# Reshaping a nanobody against A-type ATP synthase subunit F

A phenylalanine is the lone aromatic residue in a largely helical site, rich in charged and polar side chains, on subunit F of an archaeal A-type ATP synthase. That site is the target for the nanobody (VHH) followed here. The structures are computer models, and every effect on binding is calculated, not measured.

Target sequence: MAGMEIVAIGDRDTVIGFKLAGVSSAFEVDDPESAKRILKDVFQMQNVGVVIITEKLADQIRAFIERLTESADLPILIEVPDKTGPKGGPDPIQALIKKAVGIEIKI

Starting nanobody: QVQLQESGGGLVQAGGSLRLSCAASGNTFGILAMGWYRQAPGKEREFVAGILISGKTKYADSVKGRFTISRDNAKNTVYLQMNSLKPEDTAVYYCAVEQLSFDPDDDFTLYWGQGTQVTVSS

Co-folded model of the target and the binder:
Amino acid sequence: MAGMEIVAIGDRDTVIGFKLAGVSSAFEVDDPESAKRILKDVFQMQNVGVVIITEKLADQIRAFIERLTESADLPILIEVPDKTGPKGGPDPIQALIKKAVGIEIKI
Amino acid sequence: QVQLQESGGGLVQAGGSLRLSCAASGNTFGILAMGWYRQAPGKEREFVAGILISGKTKYADSVKGRFTISRDNAKNTVYLQMNSLKPEDTAVYYCAVEQLSFDPDDDFTLYWGQGTQVTVSS
């Protein structure tokens, strides 16, 4: 578990929230093709344990995500709501990260 | 580009065994799955067996229990052990590799070998 990274992919507000929560590899993405490119790189990296992606982006690339997660055990892909940003500030994002990390650790 | 080299086909009597091999070379980064398809004369190419990068295996119903797929990760080589062969297994067997595409217009690229003939006599 030591040294495993978390990558986040989402809209501007979501990325800001994840960065404030300490996720240094957060990518602001507004289109499905960019999300696919990042996911291709991330799924080949040996040091990434969790990928967090907003539901809006995930829905636009559902078949691609399903093939990646079927094929590989890691990283674990977690989908989060797009509206976790401005209304909740950093604390709701931090709770989502803790939940995601907790799910991985319980494995 | 991925290059695929198949071997191990041939003529065998019903009930016999053969082991097919397929070695992948070139740019093998991002391979998600390796496996085998087959095409008998006058029929469409059909899935036989596959192995995912995770190690999970999948088989067509017609070969379950008789064929075993395995992989040597160090050699980027996939094997198909074919036991209890039947005349209906006669076909050209094609190695297939699914790789993440680096072309932004494509999600995945599927590479095919040249095929190796398997003939099962009665």
């Amino acid at each position: 578990m030591a040294g495993m990274e978390i990558v986040a992919i989402g809209d501007r507000d979501t990325v800001i929230g994840f960065k404030l929560a300490g996720v240094s590899s957060a990518f602001e993405v507004d289109d499905p093709e960019s999300a696919k490119r990042i996911l291709k790189d991330v799924f080949q990296m040996q040091n990434v344990g969790v990928v967090i992606i907003t539901e809006k982006l995930a829905d636009q690339i559902r078949a691609f995500i399903e093939r990646l997660t079927e094929s590989a055990d890691l990283p674990i892909l977690i989908e989060v709501p797009d509206k976790t940003g401005p209304k909740g500030g950093p604390d709701p994002i931090q709770a989502l990260i803790k939940k995601a990390v907790g799910i991985e650790i319980k494995i | 580009q991925v290059q695929l080299q198949e071997s191990g086909g041939g003529l065998v009597q019903a009930g016999g065994s053969l082991r097919l091999s397929c070695a992948a070379s070139g740019n093998t980064f991002g391979i998600l799955a390796m496996g085998w398809y087959r095409q008998a004369p006058g029929k469409e190419r059909e899935f036989v067996a596959g192995i995912l990068i995770s190690g999970k295996t999948k088989y067509a119903d017609s070969v379950k229990g008789r064929f075993t797929i395995s992989r040597d990760n160090a050699k980027n080589t996939v094997y198909l052990q074919m036991n209890s062969l039947k005349p209906e297994d006669t076909a050209v067997y094609y190695c297939a590799v699914e790789q993440l595409s680096f072309d932004p217009d494509d999600d995945f690229t599927l590479y095919w070998g040249q095929g190796t003939q398997v003939t099962v006599s009665s």

Residues are numbered sequentially along each chain, not by an antibody convention. In the starting model, the nanobody's CDR1 reaches target Gln44 and Ser71. CDR2 lies along target Glu70, Ser71 and Ala72, where a helix gives way to a loop. CDR3 covers target Lys36, Lys40, Gln44, Arg67 and that phenylalanine, Phe64.

Each variant changes the nanobody and is compared with the baseline, the best design up to that point.

## 1. Leu52Ile

Leu52Ile is predicted to impair binding. In the baseline, this CDR2 leucine rests against target Glu70 and Ser71. Isoleucine is equally large and hydrophobic but branches nearer the backbone, so it may fit that surface differently. The variant cannot be placed reliably on the target, which leaves its contacts unknown.

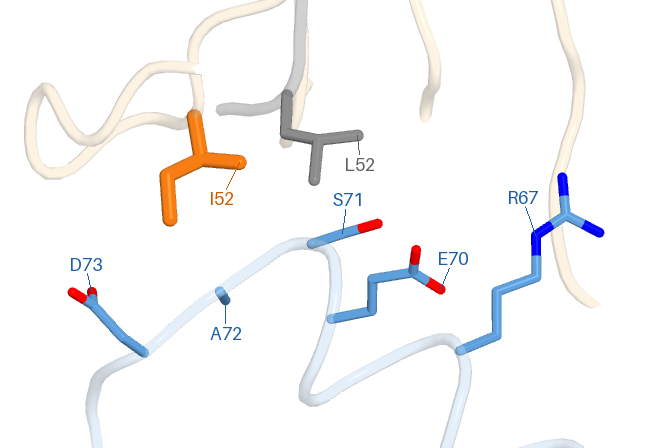
Leu52Ile near target Arg67 and Glu70 through Asp73, with the old side chain in gray, the new one in orange and the target's residues in blue. These views use one predicted model apiece and draw its polar contacts as dashes; some don't hold up in repeat predictions, and the text doesn't count them.

## 2. Lys56Asn

With Lys56Asn, predicted affinity falls sharply. The CDR2 lysine only grazes target Glu70 and Asp73, and the model finds no dependable arrangement with asparagine. Both target residues are acidic, so a nearby positive charge may help even without a salt bridge, since electrostatic attraction reaches beyond direct contact.

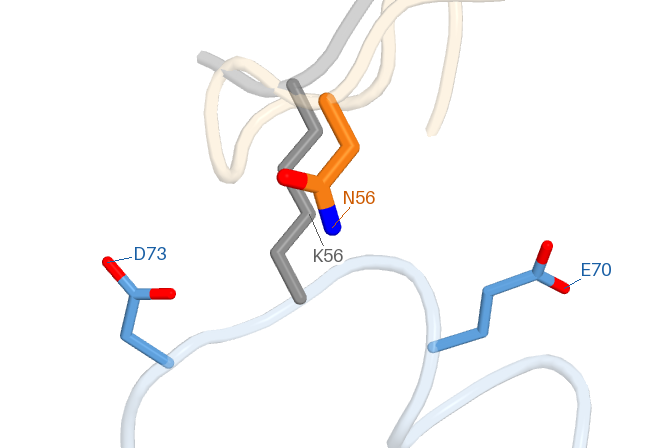
Lys56Asn beside target Glu70 and Asp73.

## 3. Leu52Tyr/Lys58Asn

Leu52Tyr/Lys58Asn underperforms in silico. One change puts a bulky ring where leucine meets target Glu70 and Ser71. The other removes a CDR2 lysine that forms a salt bridge with target Glu70, though it also sits near the like charge of target Arg67. Crowding or the missing bridge could be responsible, but the modelled complex is uncertain and the changes are not separated.

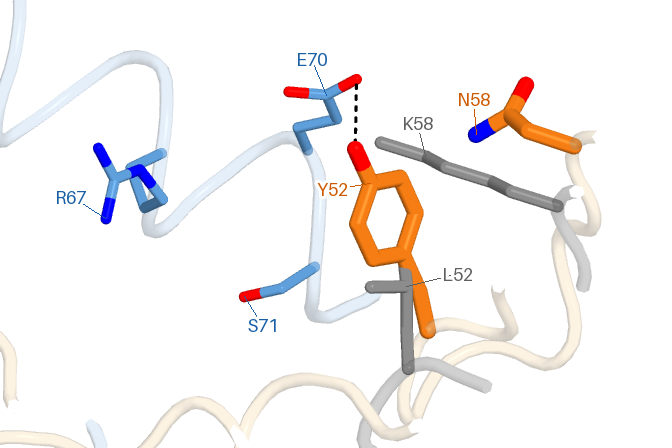
Leu52Tyr/Lys58Asn with target Arg67, Glu70 and Ser71.

## 4. Asp107Gly

Asp107Gly is predicted to be strongly deleterious. This CDR3 aspartate lies against target Lys36 and Phe64 and pairs its charge with Lys36. Glycine offers neither surface nor charge, and it can make a loop more flexible. Any of these could explain why the variant has no trustworthy placement.

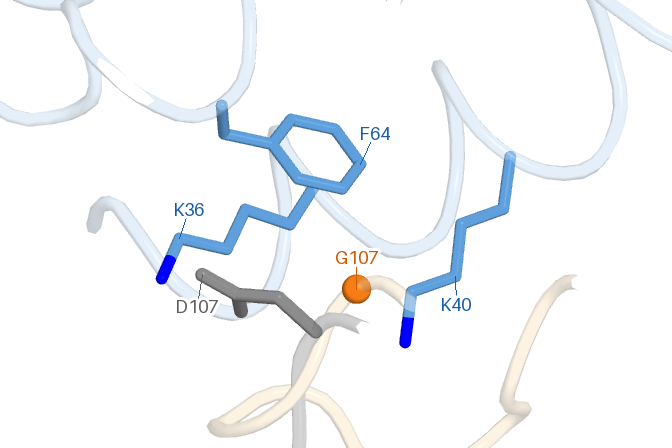
Asp107Gly overlaid on the baseline's pose, with target Lys36, Lys40 and Phe64.

## 5. Leu32Trp

Leu32Trp comes out far behind in the prediction. The CDR1 leucine sits against the small side chain of target Ser71, whereas the tryptophan variant yields no convincing complex. A plausible reading is that there is too little room here for a large, rigid ring system.

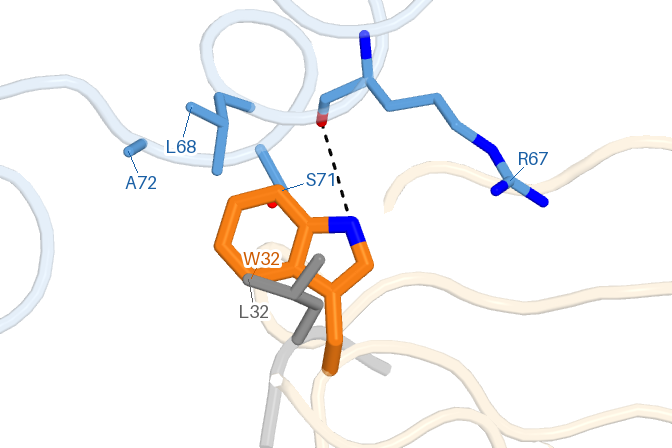
Leu32Trp among target Arg67, Leu68, Ser71 and Ala72.

## 6. Phe29Ser

Predicted affinity rises with Phe29Ser. The CDR1 phenylalanine leans on target Gln44, and serine replaces that contact with a hydrogen bond to the same residue. Phe102 in the nanobody's CDR3 also gains contact with Gln44. A glutamine amide can both donate and accept hydrogen bonds, so a small hydroxyl may suit it better than a ring does at this position. The change is carried into the baseline.

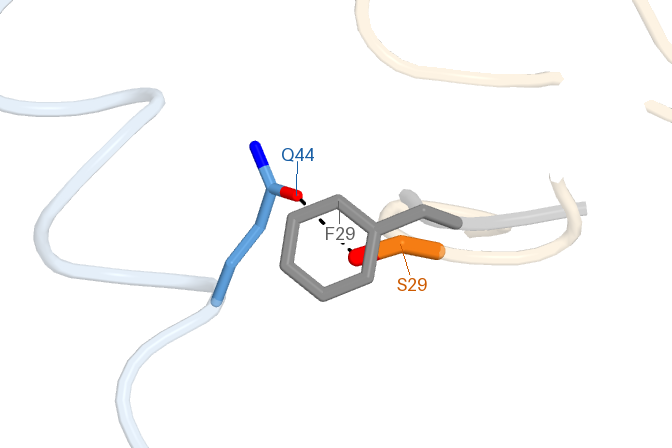
Phe29Ser next to target Gln44.

## 7. Leu52Ile/Phe102Asp

Leu52Ile/Phe102Asp is predicted to be deleterious. Isoleucine keeps the leucine's contacts with target Glu70 and Ser71, but Asp102 makes no lasting contact where phenylalanine covered target Lys40 and Gln44. Placing an acid near a lysine evidently does not guarantee a salt bridge.

The nanobody's Ser54 also loses a hydrogen bond to the backbone of target Ser71, while its Lys58 is no longer close to target Arg67. Either change could contribute to the decline.

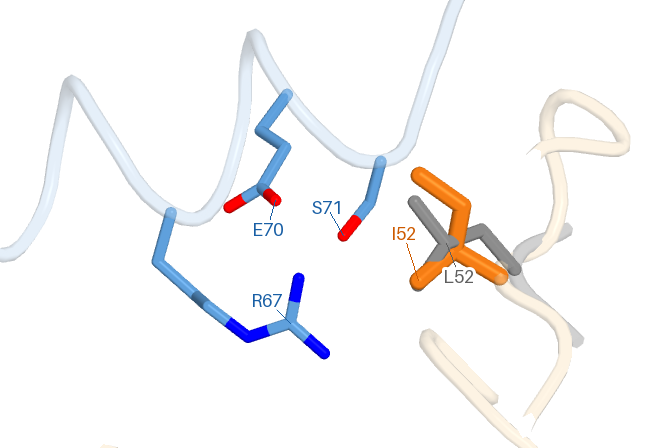
Leu52Ile, one of this variant's changes, with target Arg67, Glu70 and Ser71.

## 8. Leu52Ile

Leu52Ile alone, now in the Ser29 background, underperforms badly in silico. Leucine still meets target Glu70 and Ser71 in the baseline, and the isoleucine variant again lacks a reliable placement. The change in CDR1 has not made this substitution tolerable.

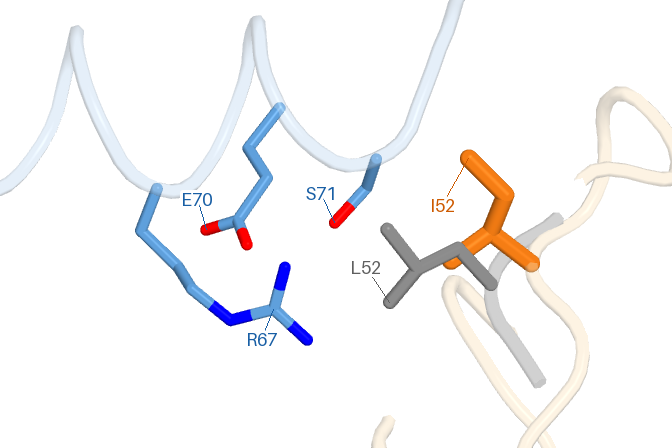
Leu52Ile facing target Arg67, Glu70 and Ser71.

## 9. Phe108Val

Phe108Val is predicted to impair binding severely. The CDR3 ring lies against target Phe64 and Arg67, both natural partners for an aromatic group: one offers another ring, the other a long side chain with a flat, charged tip. Valine is probably too small to span them, although the variant's model is too uncertain to show this.

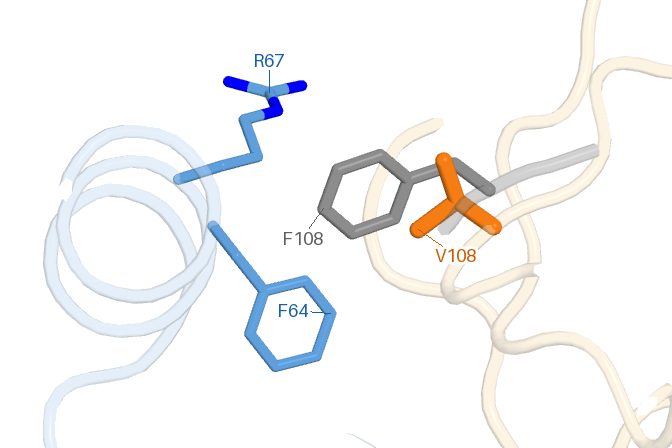
Phe108Val superimposed on the baseline's pose, with target Phe64 and Arg67.

## 10. Glu98Gln/Leu100His

Predicted affinity falls steeply with Glu98Gln/Leu100His. In the baseline's CDR3, Glu98 forms a salt bridge with target Arg67, and Leu100 nestles against target Lys40, Gln44 and Phe64. Glutamine removes the charge, while histidine brings a polar ring into the leucine's place. No credible complex emerges, and the two effects cannot be told apart.

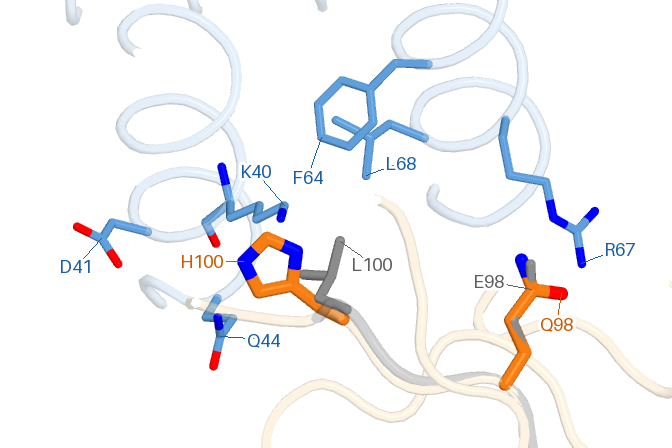
Glu98Gln/Leu100His laid over the baseline's pose, with target Lys40, Asp41, Gln44, Phe64, Arg67 and Leu68.

## 11. Ile53Val

Ile53Val is predicted to be roughly neutral. Valine preserves this CDR2 residue's contacts with target Ser71 and Ala72, suggesting that isoleucine's extra carbon adds little. Elsewhere, the nanobody's Phe102 loses contact with target Gln44. The baseline keeps isoleucine.

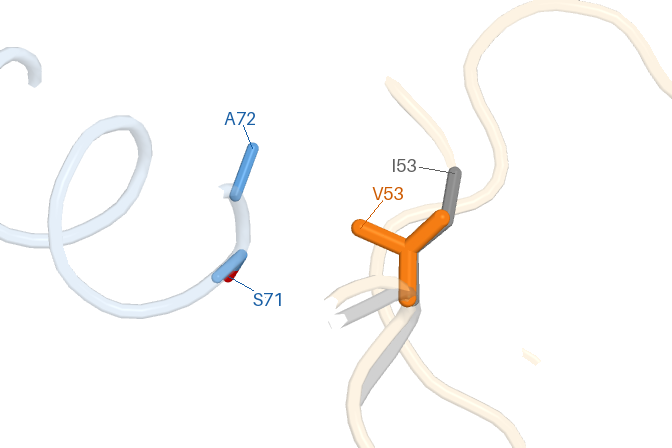
Ile53Val against target Ser71 and Ala72.

## 12. Leu110Asp

Leu110Asp outperforms the baseline in silico. Neither side chain at this CDR3 position consistently touches the target, and the nanobody's Phe102 loses its contact with target Gln44, so the contacts do not explain the gain. An added negative charge may complement the basic residues that CDR3 faces, but that is conjecture. Asp110 joins Ser29 in the baseline.

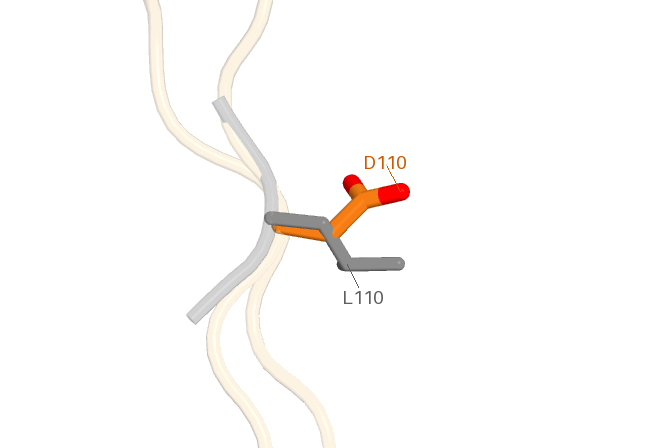
Leu110Asp, with no target residue near enough to be drawn.

## 13. Leu52Ile

In the Ser29 and Asp110 background, Leu52Ile comes out far behind in the prediction. Isoleucine retains contact with target Ser71 but not Glu70. Its neighbors on the nanobody also let go of Ser71: Ile53 loses its contact, and Ser54 loses a backbone-to-backbone hydrogen bond while coming to rest against target Asp73. The hydrogen bond from nanobody Ser29 to target Gln44 disappears too. An apparently conservative swap seems to unsettle the surrounding loop.

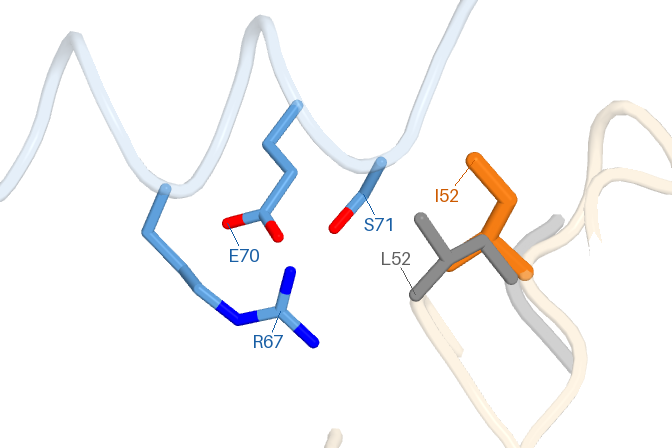
Leu52Ile alongside target Arg67, Glu70 and Ser71.

## 14. Leu52Ile/Ile53Lys

Leu52Ile/Ile53Lys is predicted to improve binding. Ile52 gives up target Glu70 and now lies against Ser71, Ala72 and Asp73. Lys53 leaves target Ser71 and Ala72 and only brushes target Gln46.

New hydrogen bonds join the nanobody's Ser54 to target Asp73, its Glu98 to target Ser71, and its Gly30 backbone to target Gln44. In exchange, the nanobody loses the Ser29 hydrogen bond to Gln44, the Ser54 backbone bond to Ser71, and a contact between its Leu32 and target Leu68.

Since Leu52Ile alone is consistently unfavorable in the predictions, the context supplied by Lys53 matters. Perhaps lysine vacates space that Ile52 can then occupy. Ile53Lys is not tested alone, so whether Ile52 adds anything is unknown. Both changes are carried forward.

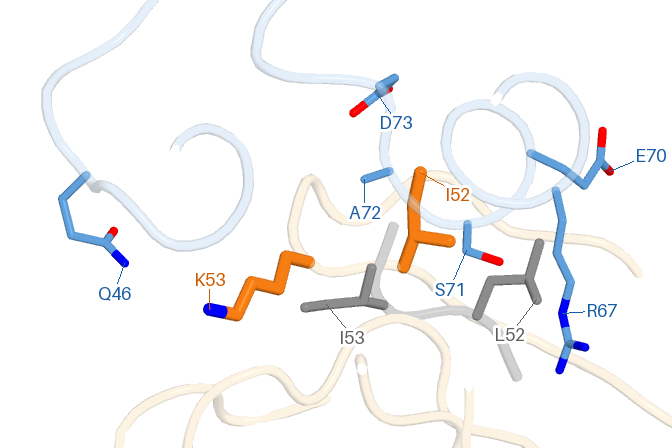
Leu52Ile/Ile53Lys with target Gln46, Arg67 and Glu70 through Asp73.

## 15. Ser54Arg/Asp110Ser

Ser54Arg/Asp110Ser is predicted to be highly deleterious. Arg54 trades the serine's hydrogen bond to target Asp73 for one to the backbone of target Ala72, and lies against both residues. In the current baseline, Asp110 forms a salt bridge with target Arg67, whereas Ser110 has no persistent partner. Losing that bridge is a plausible cost, but the larger side chain in CDR2 may also be to blame.

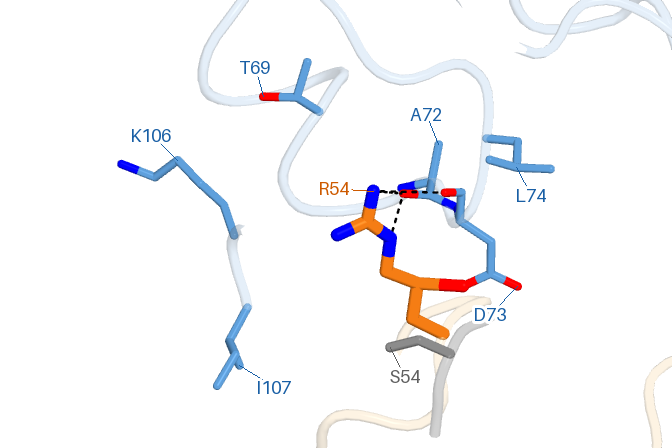
Ser54Arg with the old binder overlaid on the new pose, near target Thr69, Ala72, Asp73 and Leu74.

## 16. Leu100Glu/Ser101Asp

With Leu100Glu/Ser101Asp, predicted affinity drops markedly. Glu100 keeps the leucine's contact with target Lys40 and adds a salt bridge to it, but Asp101 loses the backbone hydrogen bond that serine made with that lysine.

The nanobody also shifts on the target. Its Leu32, Lys53 and Ser54 now engage target Gln44, while its Gly30 releases Gln44, Leu32 leaves target Ser71 and Ile52 leaves target Asp73. More acid in an already acidic CDR3 may disturb the loop, and the new salt bridge does not appear to compensate.

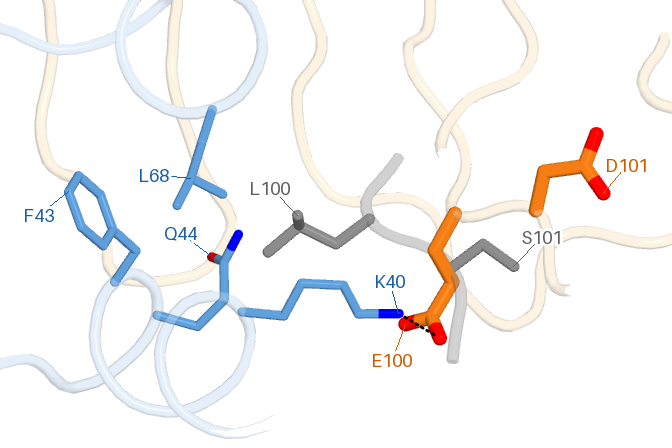
Leu100Glu/Ser101Asp with target Lys40, Phe43, Gln44 and Leu68.

## 17. Lys56Asn/Asp110Glu

Lys56Asn/Asp110Glu underperforms by a wide margin in silico. Asn56 forms a hydrogen bond with target Asp73, which lysine only skimmed, and Glu110 preserves the salt bridge with target Arg67. The nanobody's Gly30 loses its backbone hydrogen bond to target Gln44.

These contacts hardly explain so large a decline. Lys56Asn also fares poorly by itself in variant 2, making the lost positive charge a suspect, though the longer acid at position 110 cannot be excluded.

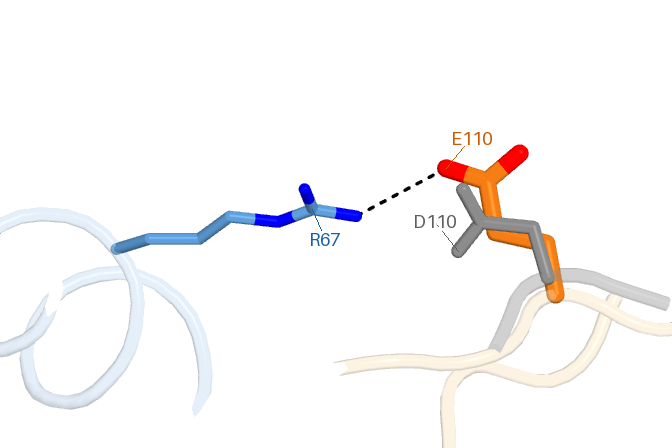
Asp110Glu, one of this variant's changes, with target Arg67.

## The resulting design

The best design overall is variant 14, which carries Phe29Ser/Leu52Ile/Ile53Lys/Leu110Asp. Its predicted binding is far better than that of the starting nanobody, and its interface is modelled with confidence.

Final nanobody: QVQLQESGGGLVQAGGSLRLSCAASGNTSGILAMGWYRQAPGKEREFVAGIIKSGKTKYADSVKGRFTISRDNAKNTVYLQMNSLKPEDTAVYYCAVEQLSFDPDDDFTDYWGQGTQVTVSS

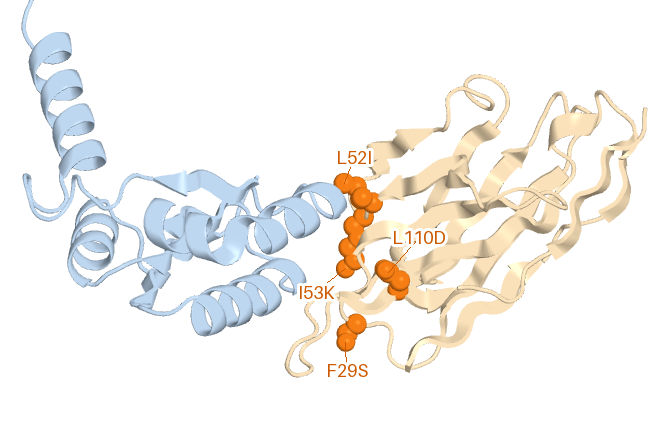
The whole final complex, with the target in pale blue, the nanobody in pale orange and the side chains that differ from the start as orange spheres.

## What the predictions favor

On the target's helices, the predictions favor a CDR3 that combines well-placed acids with hydrophobic cover. The nanobody's Asp107 pairs with target Lys36 and Lys40, and its Glu98 and Asp110 with target Arg67. Its Phe108 covers target Phe64, Arg67 and Leu68. Leu100 and Phe102 of the same loop lie against target Lys40, which also forms hydrogen bonds with the backbone at nanobody positions 101 and 106. The clearest evidence is for keeping the aspartate at 107 and the large ring at 108, since each is changed in isolation.

Around target Glu70 to Asp73, the models favor positive charge and modestly sized side chains. The nanobody's Lys58 pairs with Glu70, Lys56 supplies a nearby charge, Ser54 hydrogen bonds to Asp73, and Leu32 rests on Ser71. Position 52 suits an aliphatic residue, with isoleucine favored only alongside Lys53. Near target Gln44, the nanobody's Gly30 provides a backbone hydrogen bond, and serine is preferred to phenylalanine at 29, although the serine's own bond does not persist in the final model.

The predictions argue against tryptophan at nanobody position 32, asparagine at 56, smaller residues at 107 or 108, and acids at 100 and 101 together. They also caution against judging a change by one new salt bridge or hydrogen bond, because the neighboring contacts can move with it.